Designing a nanobody against an alphaproteobacterial response regulator

A methionine on a target helix stands out at this site, with leucines beside it and a cluster of acidic residues just beyond. The target is a response regulator from Alphaproteobacteria, possibly a single domain of it, and the binder is a nanobody. All structures and changes in binding here come from prediction, with nothing measured.

Target sequence: MTGPLFQKHILTVEDEPLVAMLLEDMLEQEGAIVVGPSMRLDQAMELAQTRKIDAAILDVNLGGQNSFALAELLKERGVPHLFVTGYGESVRSEAQTDAPILAKPFRVTEVRDVLVRLLSETAGR

Starting nanobody: QVQLQESGGGLVQAGGSLRLSCAVSGIIFSSNAMYWYRQAPGKQRELVAIIASKGSTAYADSAKGRFTISRDNTKNTVYLQMDNLKPEDTAVYYCNALDRGNEYWGQGTQVTVSS

Predicted structure:
């Protein structure tokens, strides 16, 4: 059992328990190692600095704070990431990012496919 | 062949209760999370509740405090207990599983809540 996410360390930053659990289930089904889930930006920043992370899934809005500083930290460490946004939220002018963005509601398989592509692009470099 | 089969839907007055069941075969049930979704007429299908293989649960905001997901691994069955039902809970309810990268869905069971 050696799919493309097998044994990859995936940071999840999401403050909605239903969404966090959905993502965790998908990642575990793929054989990934879930880092987090973290519901708070300060905890996520600490995990990003102290843990092995191969890719990250970032909620844009964490209880009124954005995750853009975390995304910059991950970028500096060469860790690919994607954003998930709440219903009706915009990332356009506030984020200086080329990272993929998926709006809620999303299918969990969309997240998986983006992660696989991100990891493939990074590994090939 | 994976099969998910919902039952327990029906017509109920507002404030009433229903328990939905979903019998599952063709996967190792105890190793998989199970999901309940619903789709009201003209709406997108929405996730209502999840139960992990180890028993932890989470709910959509619209279901919290009123719905309870549970599972019986000896019967390969997941349940959704729905209490204090409201007309806005009227929908087709689907059980769902993700197994080795594939999504599996039941046929759905209709829940109709009248005022």
């Amino acid at each position: 059992m050696t799919g493309p996410l097998f044994q990859k360390h995936i940071l999840t930053v999401e403050d909605e328990p239903l969404v966090a659990m959905l993502l965790e289930d998908m990642l575990e089904q793929e054989g990934a190692i879930v880092v987090g889930p973290s519901m708070r930006l300060d905890q996520a920043m600490e995990l990003a600095q102290t843990r092995k992370i191969d890719a990250a899934i970032l909620d844009v809005n964490l209880g009124g704070q954005n995750s853009f500083a975390l995304a910059e930290l991950l970028k500096e460490r060469g860790v690919p990431h994607l954003f998930v946004t709440g219903y009706g939220e915009s990332v356009r002018s506030e984020a200086q990012t080329d990272a993929p963005i998926l709006a809620k509601p999303f299918r969990v398989t969309e997240v998986r496919d983006v992660l696989v592509r991100l990891l493939s692009e990074t590994a090939g470099r | 062949q994976v099969q998910l089969q919902e039952s327990g839907g029906g017509l109920v007055q507002a404030g009433g209760s229903l328990r939905l069941s979903c019998a599952v075969s063709g996967i190792i049930f105890s190793s998989n999370a199970m999901y309940w979704y619903r789709q009201a007429p003209g709406k997108q299908r929405e996730l209502v509740a999840i139960i992990a293989s180890k028993g932890s649960t989470a709910y959509a905001d619209s279901a919290k405090g009123r719905f309870t997901i549970s599972r019986d691994n000896t019967k390969n069955t997941v349940y959704l207990q729905m209490d204090n039902l409201k007309p806005e809970d009227t929908a087709v309810y689907y059980c769902n599983a993700l197994d080795r990268g594939n999504e599996y869905w039941g046929q759905g069971t209709q829940v109709t809540v009248s005022s």

Numbering runs sequentially along each chain and follows no antibody scheme. Each step mutates the best nanobody so far, the incumbent, and is judged against it.

At the start, the nanobody's Leu47, Ile50 and Ala58 together cover the target's Pro17, Leu18, Met21 (that methionine) and Leu22. Its CDR1 meets target Asp25, and its CDR3 reaches from target Met26 and Gln29 to Arg107, Thr109 and Arg112.

Step 1. With Ser56→Ala in place, the target is predicted to be engaged about as well as by the incumbent. Both serine and alanine at this CDR2 position only graze the target's Met21, so the hydroxyl appears to contribute little. The starting design stays.

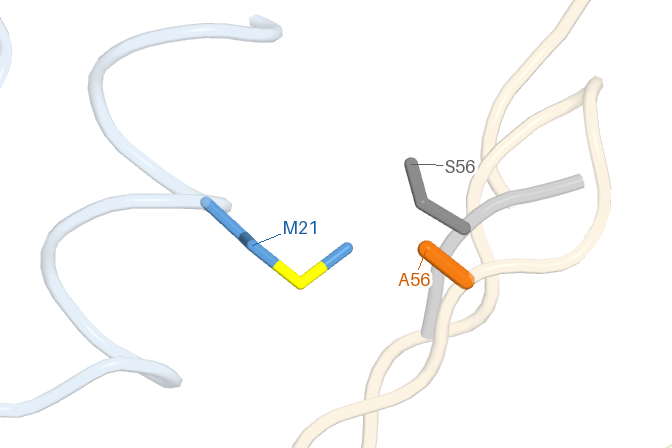
Ser56→Ala beside target Met21, with the old side chain gray, the new one orange and target residues blue. In every panel, a dashed line is a polar contact in that particular model; only those that persist from model to model count as bonds in the text.

Step 2. It seems from the modelling that Tyr35→Gly, placed in the incumbent, is very unfavorable to binding. This CDR1 tyrosine lies against the target's Leu22 and Asp25 and hydrogen bonds to the latter, whereas the mutant cannot be placed reliably on the target. Glycine probably leaves a gap and may loosen the backbone too. It is dropped.

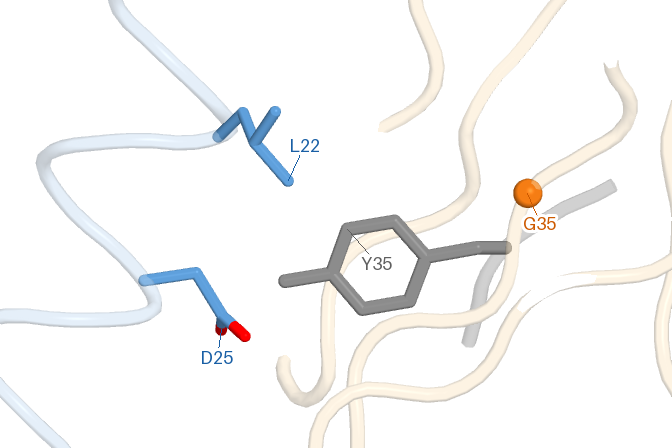
Tyr35→Gly near target Leu22 and Asp25.

Step 3. The Leu98→Gln variant is predicted to bind the target far worse. In CDR3, Leu98 rests on the target's Met26 and Gln29, with a backbone hydrogen bond to Gln29. Glutamine yields no dependable model of the complex, plausibly because a polar amide is costly to bury against methionine. Leucine stays.

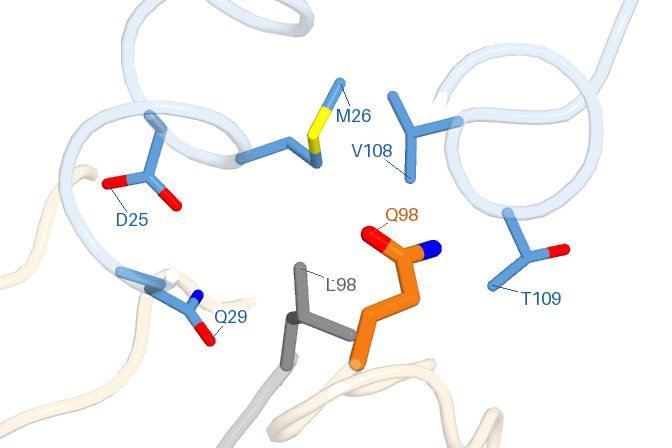
Leu98→Gln among target Asp25, Met26, Gln29, Val108 and Thr109.

Step 4. With Ser31→Arg + Asn32→Tyr + Ser56→Arg in place, predicted engagement is about the same as the incumbent's. Arg56 reaches across the target's Met21 to form a salt bridge with Glu24. In CDR1, Arg31 merely brushes target Gln29, as serine does, and Tyr32 trades a hydrogen bond to it for packing. CDR3 picks up contacts with target Met1 and Glu30 but loses its backbone hydrogen bonds to Gln29 and Arg112. Gains and losses may cancel, and the set is not kept.

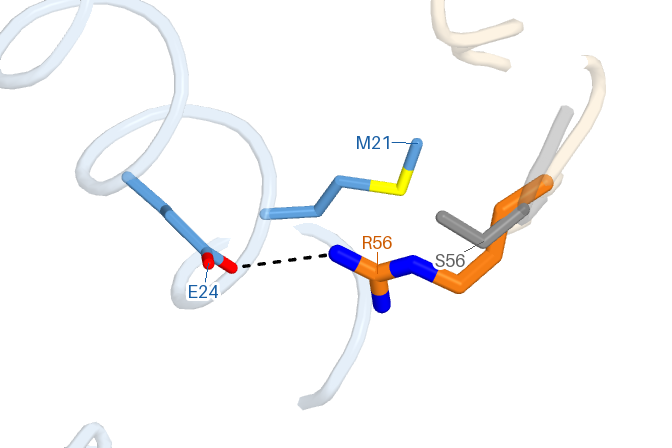
Ser56→Arg with target Met21 and Glu24.

Step 5. It seems that Tyr35→Phe + Ala58→Leu + Gly101→Ala is strongly unfavorable to predicted binding. No credible complex emerges, so only the old contacts offer clues. Phe35 lacks the hydroxyl that bonds to the target's Asp25, leucine may crowd the spot where Ala58 meets target Pro17, Leu18 and Met21, and alanine restricts the backbone that bonds to target Arg112. Any of these could be responsible, and none is retained.

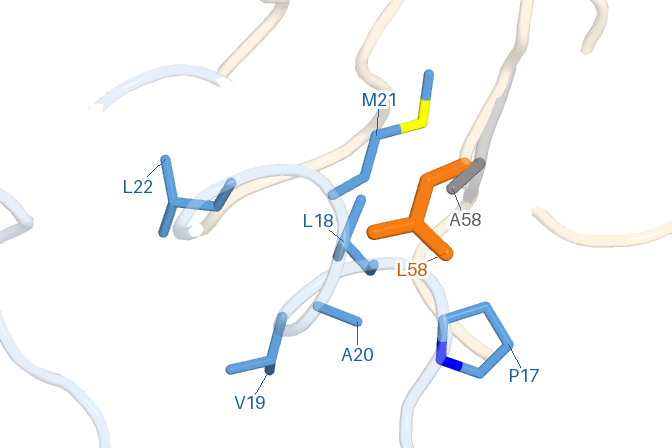
Ala58→Leu overlaid on the incumbent's pose, near target Pro17, Leu18, Met21 and Leu22.

Step 6. The Ala58→Ile + Tyr59→His + Arg100→Leu variant is expected to bind far worse. Its position on the target is too uncertain to give contacts. In the incumbent, Tyr59 hardly reaches the target's Leu18, and Arg100 bonds to target Gln29 through its backbone, which leucine could also do in principle. Added bulk at binder position 58 is shared with step 5, making crowding a reasonable but unisolated suspect. The incumbent stands.

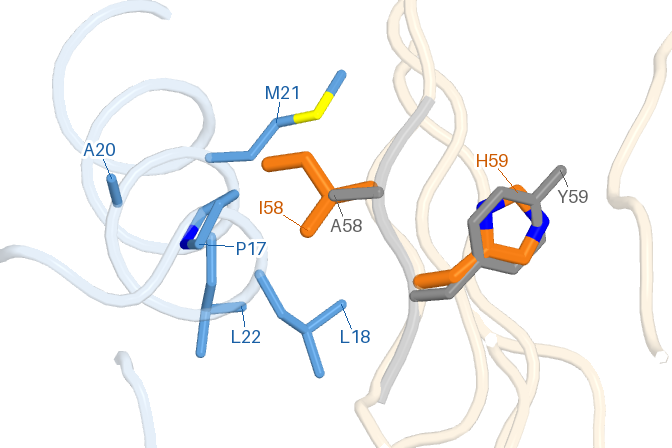
Ala58→Ile + Tyr59→His overlaid on the incumbent's pose, near target Pro17, Leu18, Met21 and Leu22.

Step 7. With Thr57→Arg + Leu98→Phe + Glu103→Arg in place, the target is predicted to be engaged far less well, and again no trustworthy arrangement is found. Thr57 only skims the target's Met21, while Phe98 enlarges a side chain already in contact. Glu103 forms a salt bridge with target Arg107, so reversing its charge could turn attraction into repulsion. The effects cannot be separated, and all three mutations are discarded.

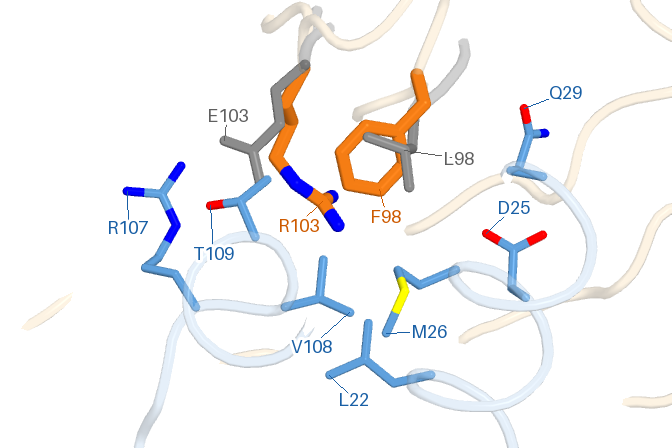
Leu98→Phe + Glu103→Arg overlaid on the incumbent's pose, with target Met26, Gln29, Arg107, Val108 and Thr109.

Step 8. It seems that Ala52→Lys, placed in the incumbent, is favorable to predicted binding. Alanine at this CDR2 position scarcely reaches the target's Met21. Lysine lays its hydrocarbon stem along that methionine and forms salt bridges with target Glu24 and Glu28. A long, positively tipped side chain appears well suited to a place where nonpolar surface borders acidic residues. This variant becomes the incumbent.

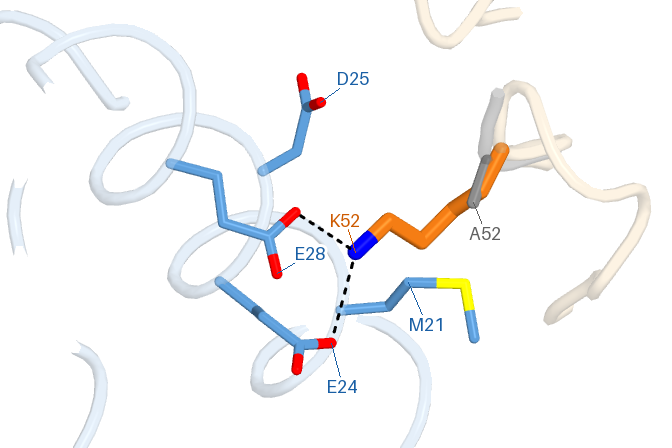
Ala52→Lys with target Met21, Glu24, Asp25 and Glu28.

Step 9. The Leu98→Phe variant is computed to bind the target worse. In the current incumbent, Leu98 contacts the target's Met26 and Val108. The ring adds Gln29 and Thr109 and preserves the backbone hydrogen bond to Gln29. However, the binder's Tyr35 stops packing against target Asp25, and its Arg100 loses a backbone bond to Gln29. In this setting the larger residue may unsettle its neighbors, so it is not kept.

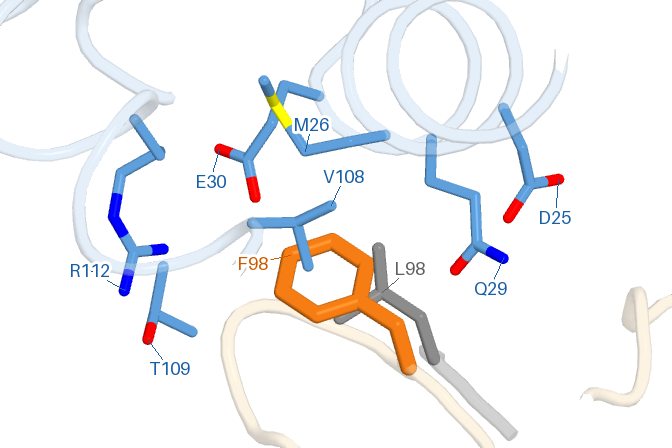
Leu98→Phe among target Met26, Gln29, Val108, Thr109 and Arg112.

Step 10. With Tyr35→Leu + Ser56→Arg + Leu98→Phe in place, the target is predicted to be engaged better than by the incumbent. Leu35 gives up tyrosine's hydrogen bond to the target's Asp25 and only grazes Leu22. Arg56 again lies on target Met21 and pairs with Glu24, and Phe98 makes the same contacts as in step 9. Elsewhere, Lys52 gains packing with target Asp25, Ala58 with Pro17, and Glu103 with Val108.

Tyrosine's hydrogen bond is evidently dispensable here. Perhaps the smaller Leu35 accommodates Phe98 while filling space that glycine cannot, or perhaps Arg56 outweighs the costs. No variant separates these explanations, and all three mutations are carried forward.

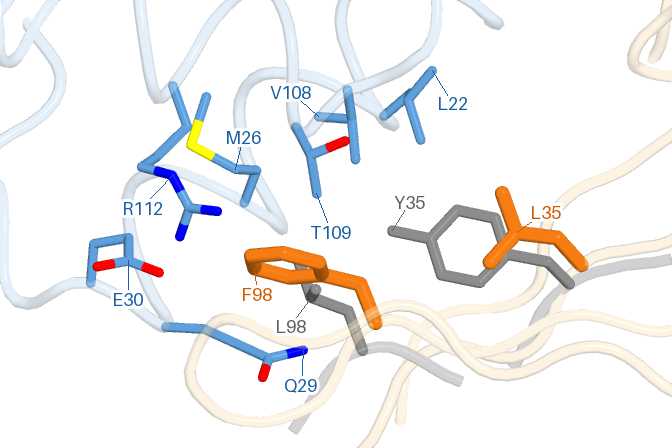
Leu98→Phe + Tyr35→Leu with target Leu22, Met26, Gln29, Val108 and Thr109.

Step 11. It seems that Tyr59→Val is inconsequential for predicted binding. Either side chain at this CDR2 position makes only glancing contact with the target's Leu18, so removing the ring probably costs little. The incumbent is unchanged.

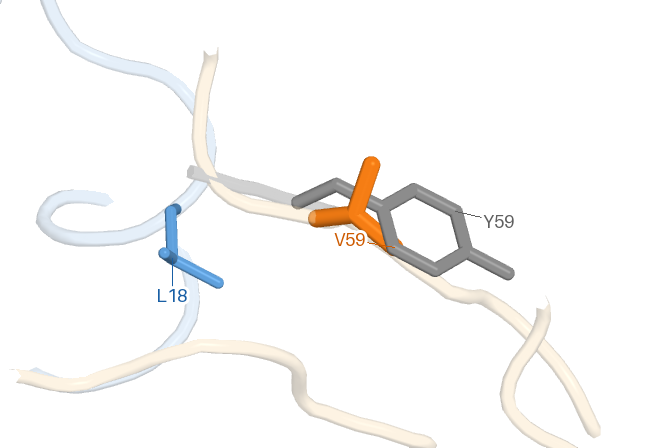
Tyr59→Val beside target Leu18.

Step 12. The Ala58→Ser + Tyr59→Gln + Glu103→Pro variant is predicted to bind far worse. Ser58 keeps the target's Leu18 and Met21 but loses Pro17, and Gln59 remains peripheral. Pro103 barely reaches target Thr109, giving up glutamate's hydrogen bond to it, the salt bridge to Arg107 and the packing on Val108. That is the most visible loss, although a hydroxyl on the nonpolar patch could also hurt. The set is rejected.

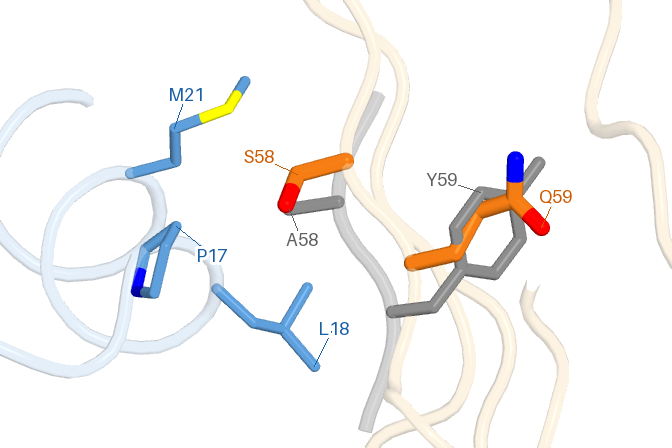
Ala58→Ser + Tyr59→Gln near target Pro17, Leu18 and Met21.

Step 13. With Ala33→Ile in place, modelled engagement is far poorer than the incumbent's. Both residues at this CDR1 position sit against the target's Asp25, so the extra bulk finds no new partner. Contact with target Leu22 passes from Leu47 to Ile50, and Glu103 loses its hydrogen bond to target Thr109. These distant changes suggest that the branched side chain nudges the whole nanobody out of position. Alanine stays.

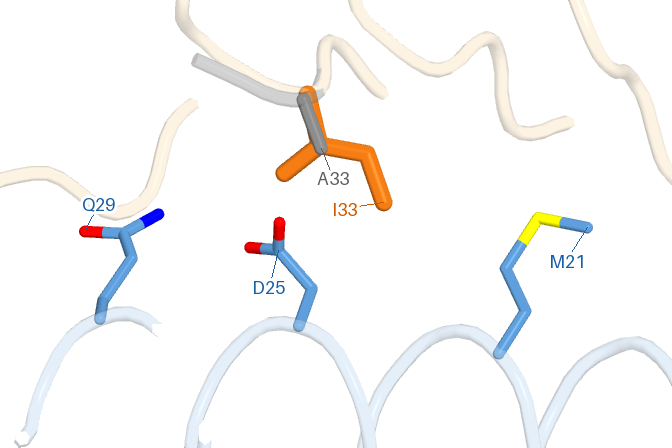
Ala33→Ile with target Met21, Asp25 and Gln29.

Step 14. It seems that Ile50→Val, placed in the incumbent, is very unfavorable to predicted binding. Valine in CDR2 still touches the target's Leu18 and Met21, while Leu35 gains packing on target Leu22 and Lys52 loses it on Asp25. A side chain one carbon shorter may fill the patch less snugly, but the contacts do not explain so large a drop. Isoleucine stays.

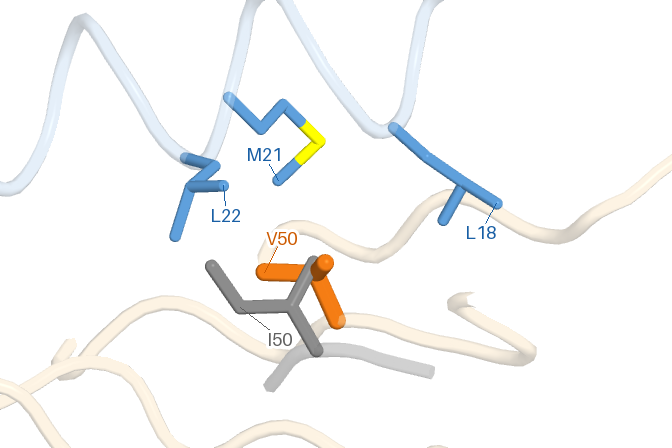
Ile50→Val against target Leu18, Met21 and Leu22.

Step 15. The Gly101→Ser variant is predicted to bind the target better. Glycine's backbone hydrogen bond to the target's Arg112 gives way to a faint touch, so a direct contact is an unlikely cause. Instead the packing shifts: Ile50 and Phe98 gain target Leu22, and Phe98 also gains Asp25. Ala33 leaves target Asp25, Ala58 leaves Pro17, and Phe98 leaves Thr109. Serine may favor a CDR3 shape that seats the ring better on the helix. This variant takes over as incumbent.

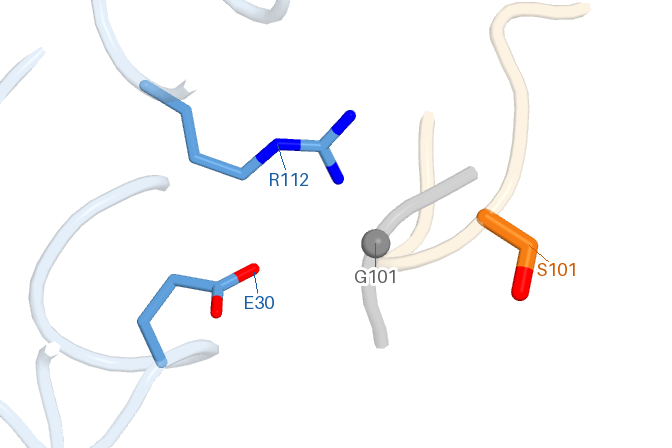
Gly101→Ser near target Glu30 and Arg112.

Step 16. With Glu103→Phe in place, the target is predicted to be engaged far less well, with no convincing bound structure. By now Glu103 packs against the target's Arg107 and Thr109 and hydrogen bonds to both the side chain and backbone of Thr109. A phenyl ring cannot replace those bonds and may be too bulky. This single mutation supports the suspicions about Glu103 in steps 7 and 12, and glutamate stays.

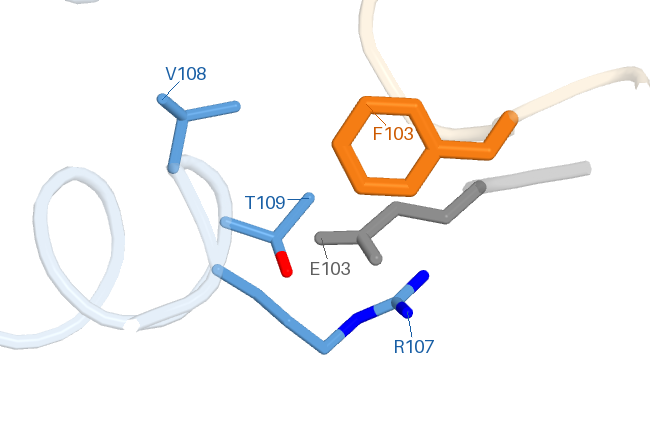
Glu103→Phe with target Arg107, Val108 and Thr109.

Step 17. It seems that Tyr59→Arg makes no real difference to predicted binding. Like tyrosine and valine, arginine just brushes the target's Leu18, and its charge finds no partner on the target. The incumbent remains.

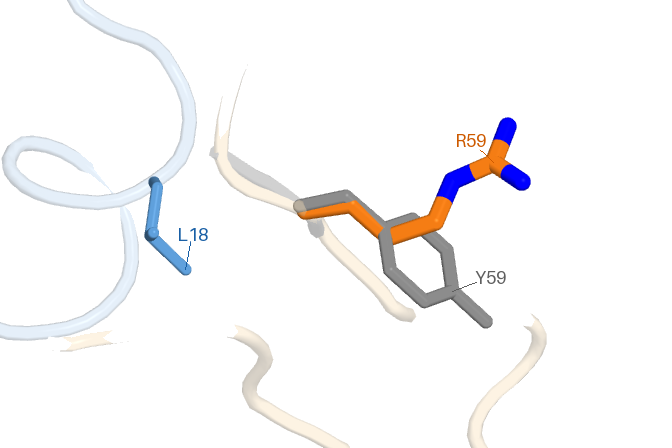
Tyr59→Arg beside target Leu18.

The best design overall is the one from step 15, carrying Tyr35→Leu + Ala52→Lys + Ser56→Arg + Leu98→Phe + Gly101→Ser. It is predicted to bind far better than the starting nanobody, and its interface is modelled with confidence.

Final nanobody: QVQLQESGGGLVQAGGSLRLSCAVSGIIFSSNAMLWYRQAPGKQRELVAIIKSKGRTAYADSAKGRFTISRDNTKNTVYLQMDNLKPEDTAVYYCNAFDRSNEYWGQGTQVTVSS

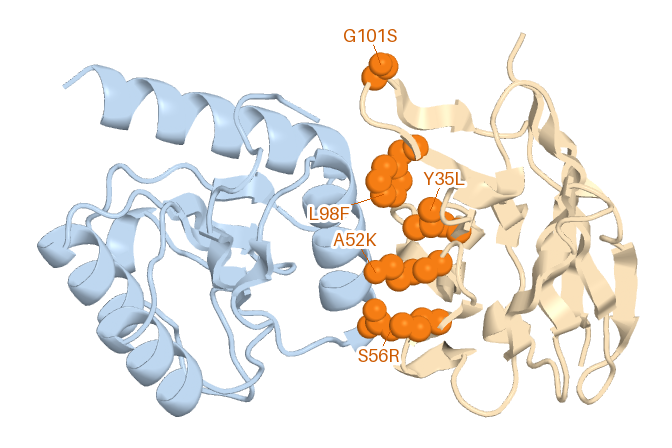
The whole final complex, with the target pale blue, the nanobody pale orange and side chains that differ from the start as orange spheres.

So what does this target want? The predictions favor close nonpolar cover for its Leu18, Met21 and Leu22, supplied by the binder's Leu47, Ile50 and Ala58. Shortening Ile50 is costly even alone. Every replacement of Ala58 fares badly, though always in combination, so alanine is the cautious choice.

At the acidic border, they favor long, positive side chains that cross the target's Met21. Lys52, which reaches target Glu24 and Glu28, helps by itself, while Arg56 is supported only as part of a set. Against target Met26 and Val108, binder position 98 prefers a hydrophobic residue, with phenylalanine paying off only alongside Leu35 and Arg56.

In CDR3, the predictions also favor serine over glycine at 101 and a glutamate at 103 to meet the target's Arg107 and Thr109. The final model further has Arg100 paired with target Glu30 and framework Gln44 against target Tyr87 and Pro105, though neither is tested alone.

The binder changes to avoid are added bulk at 33, glycine at 35, a polar side chain at 98 and loss of the carboxylate at 103. Position 59 appears tolerant, with little to gain from the residues tried.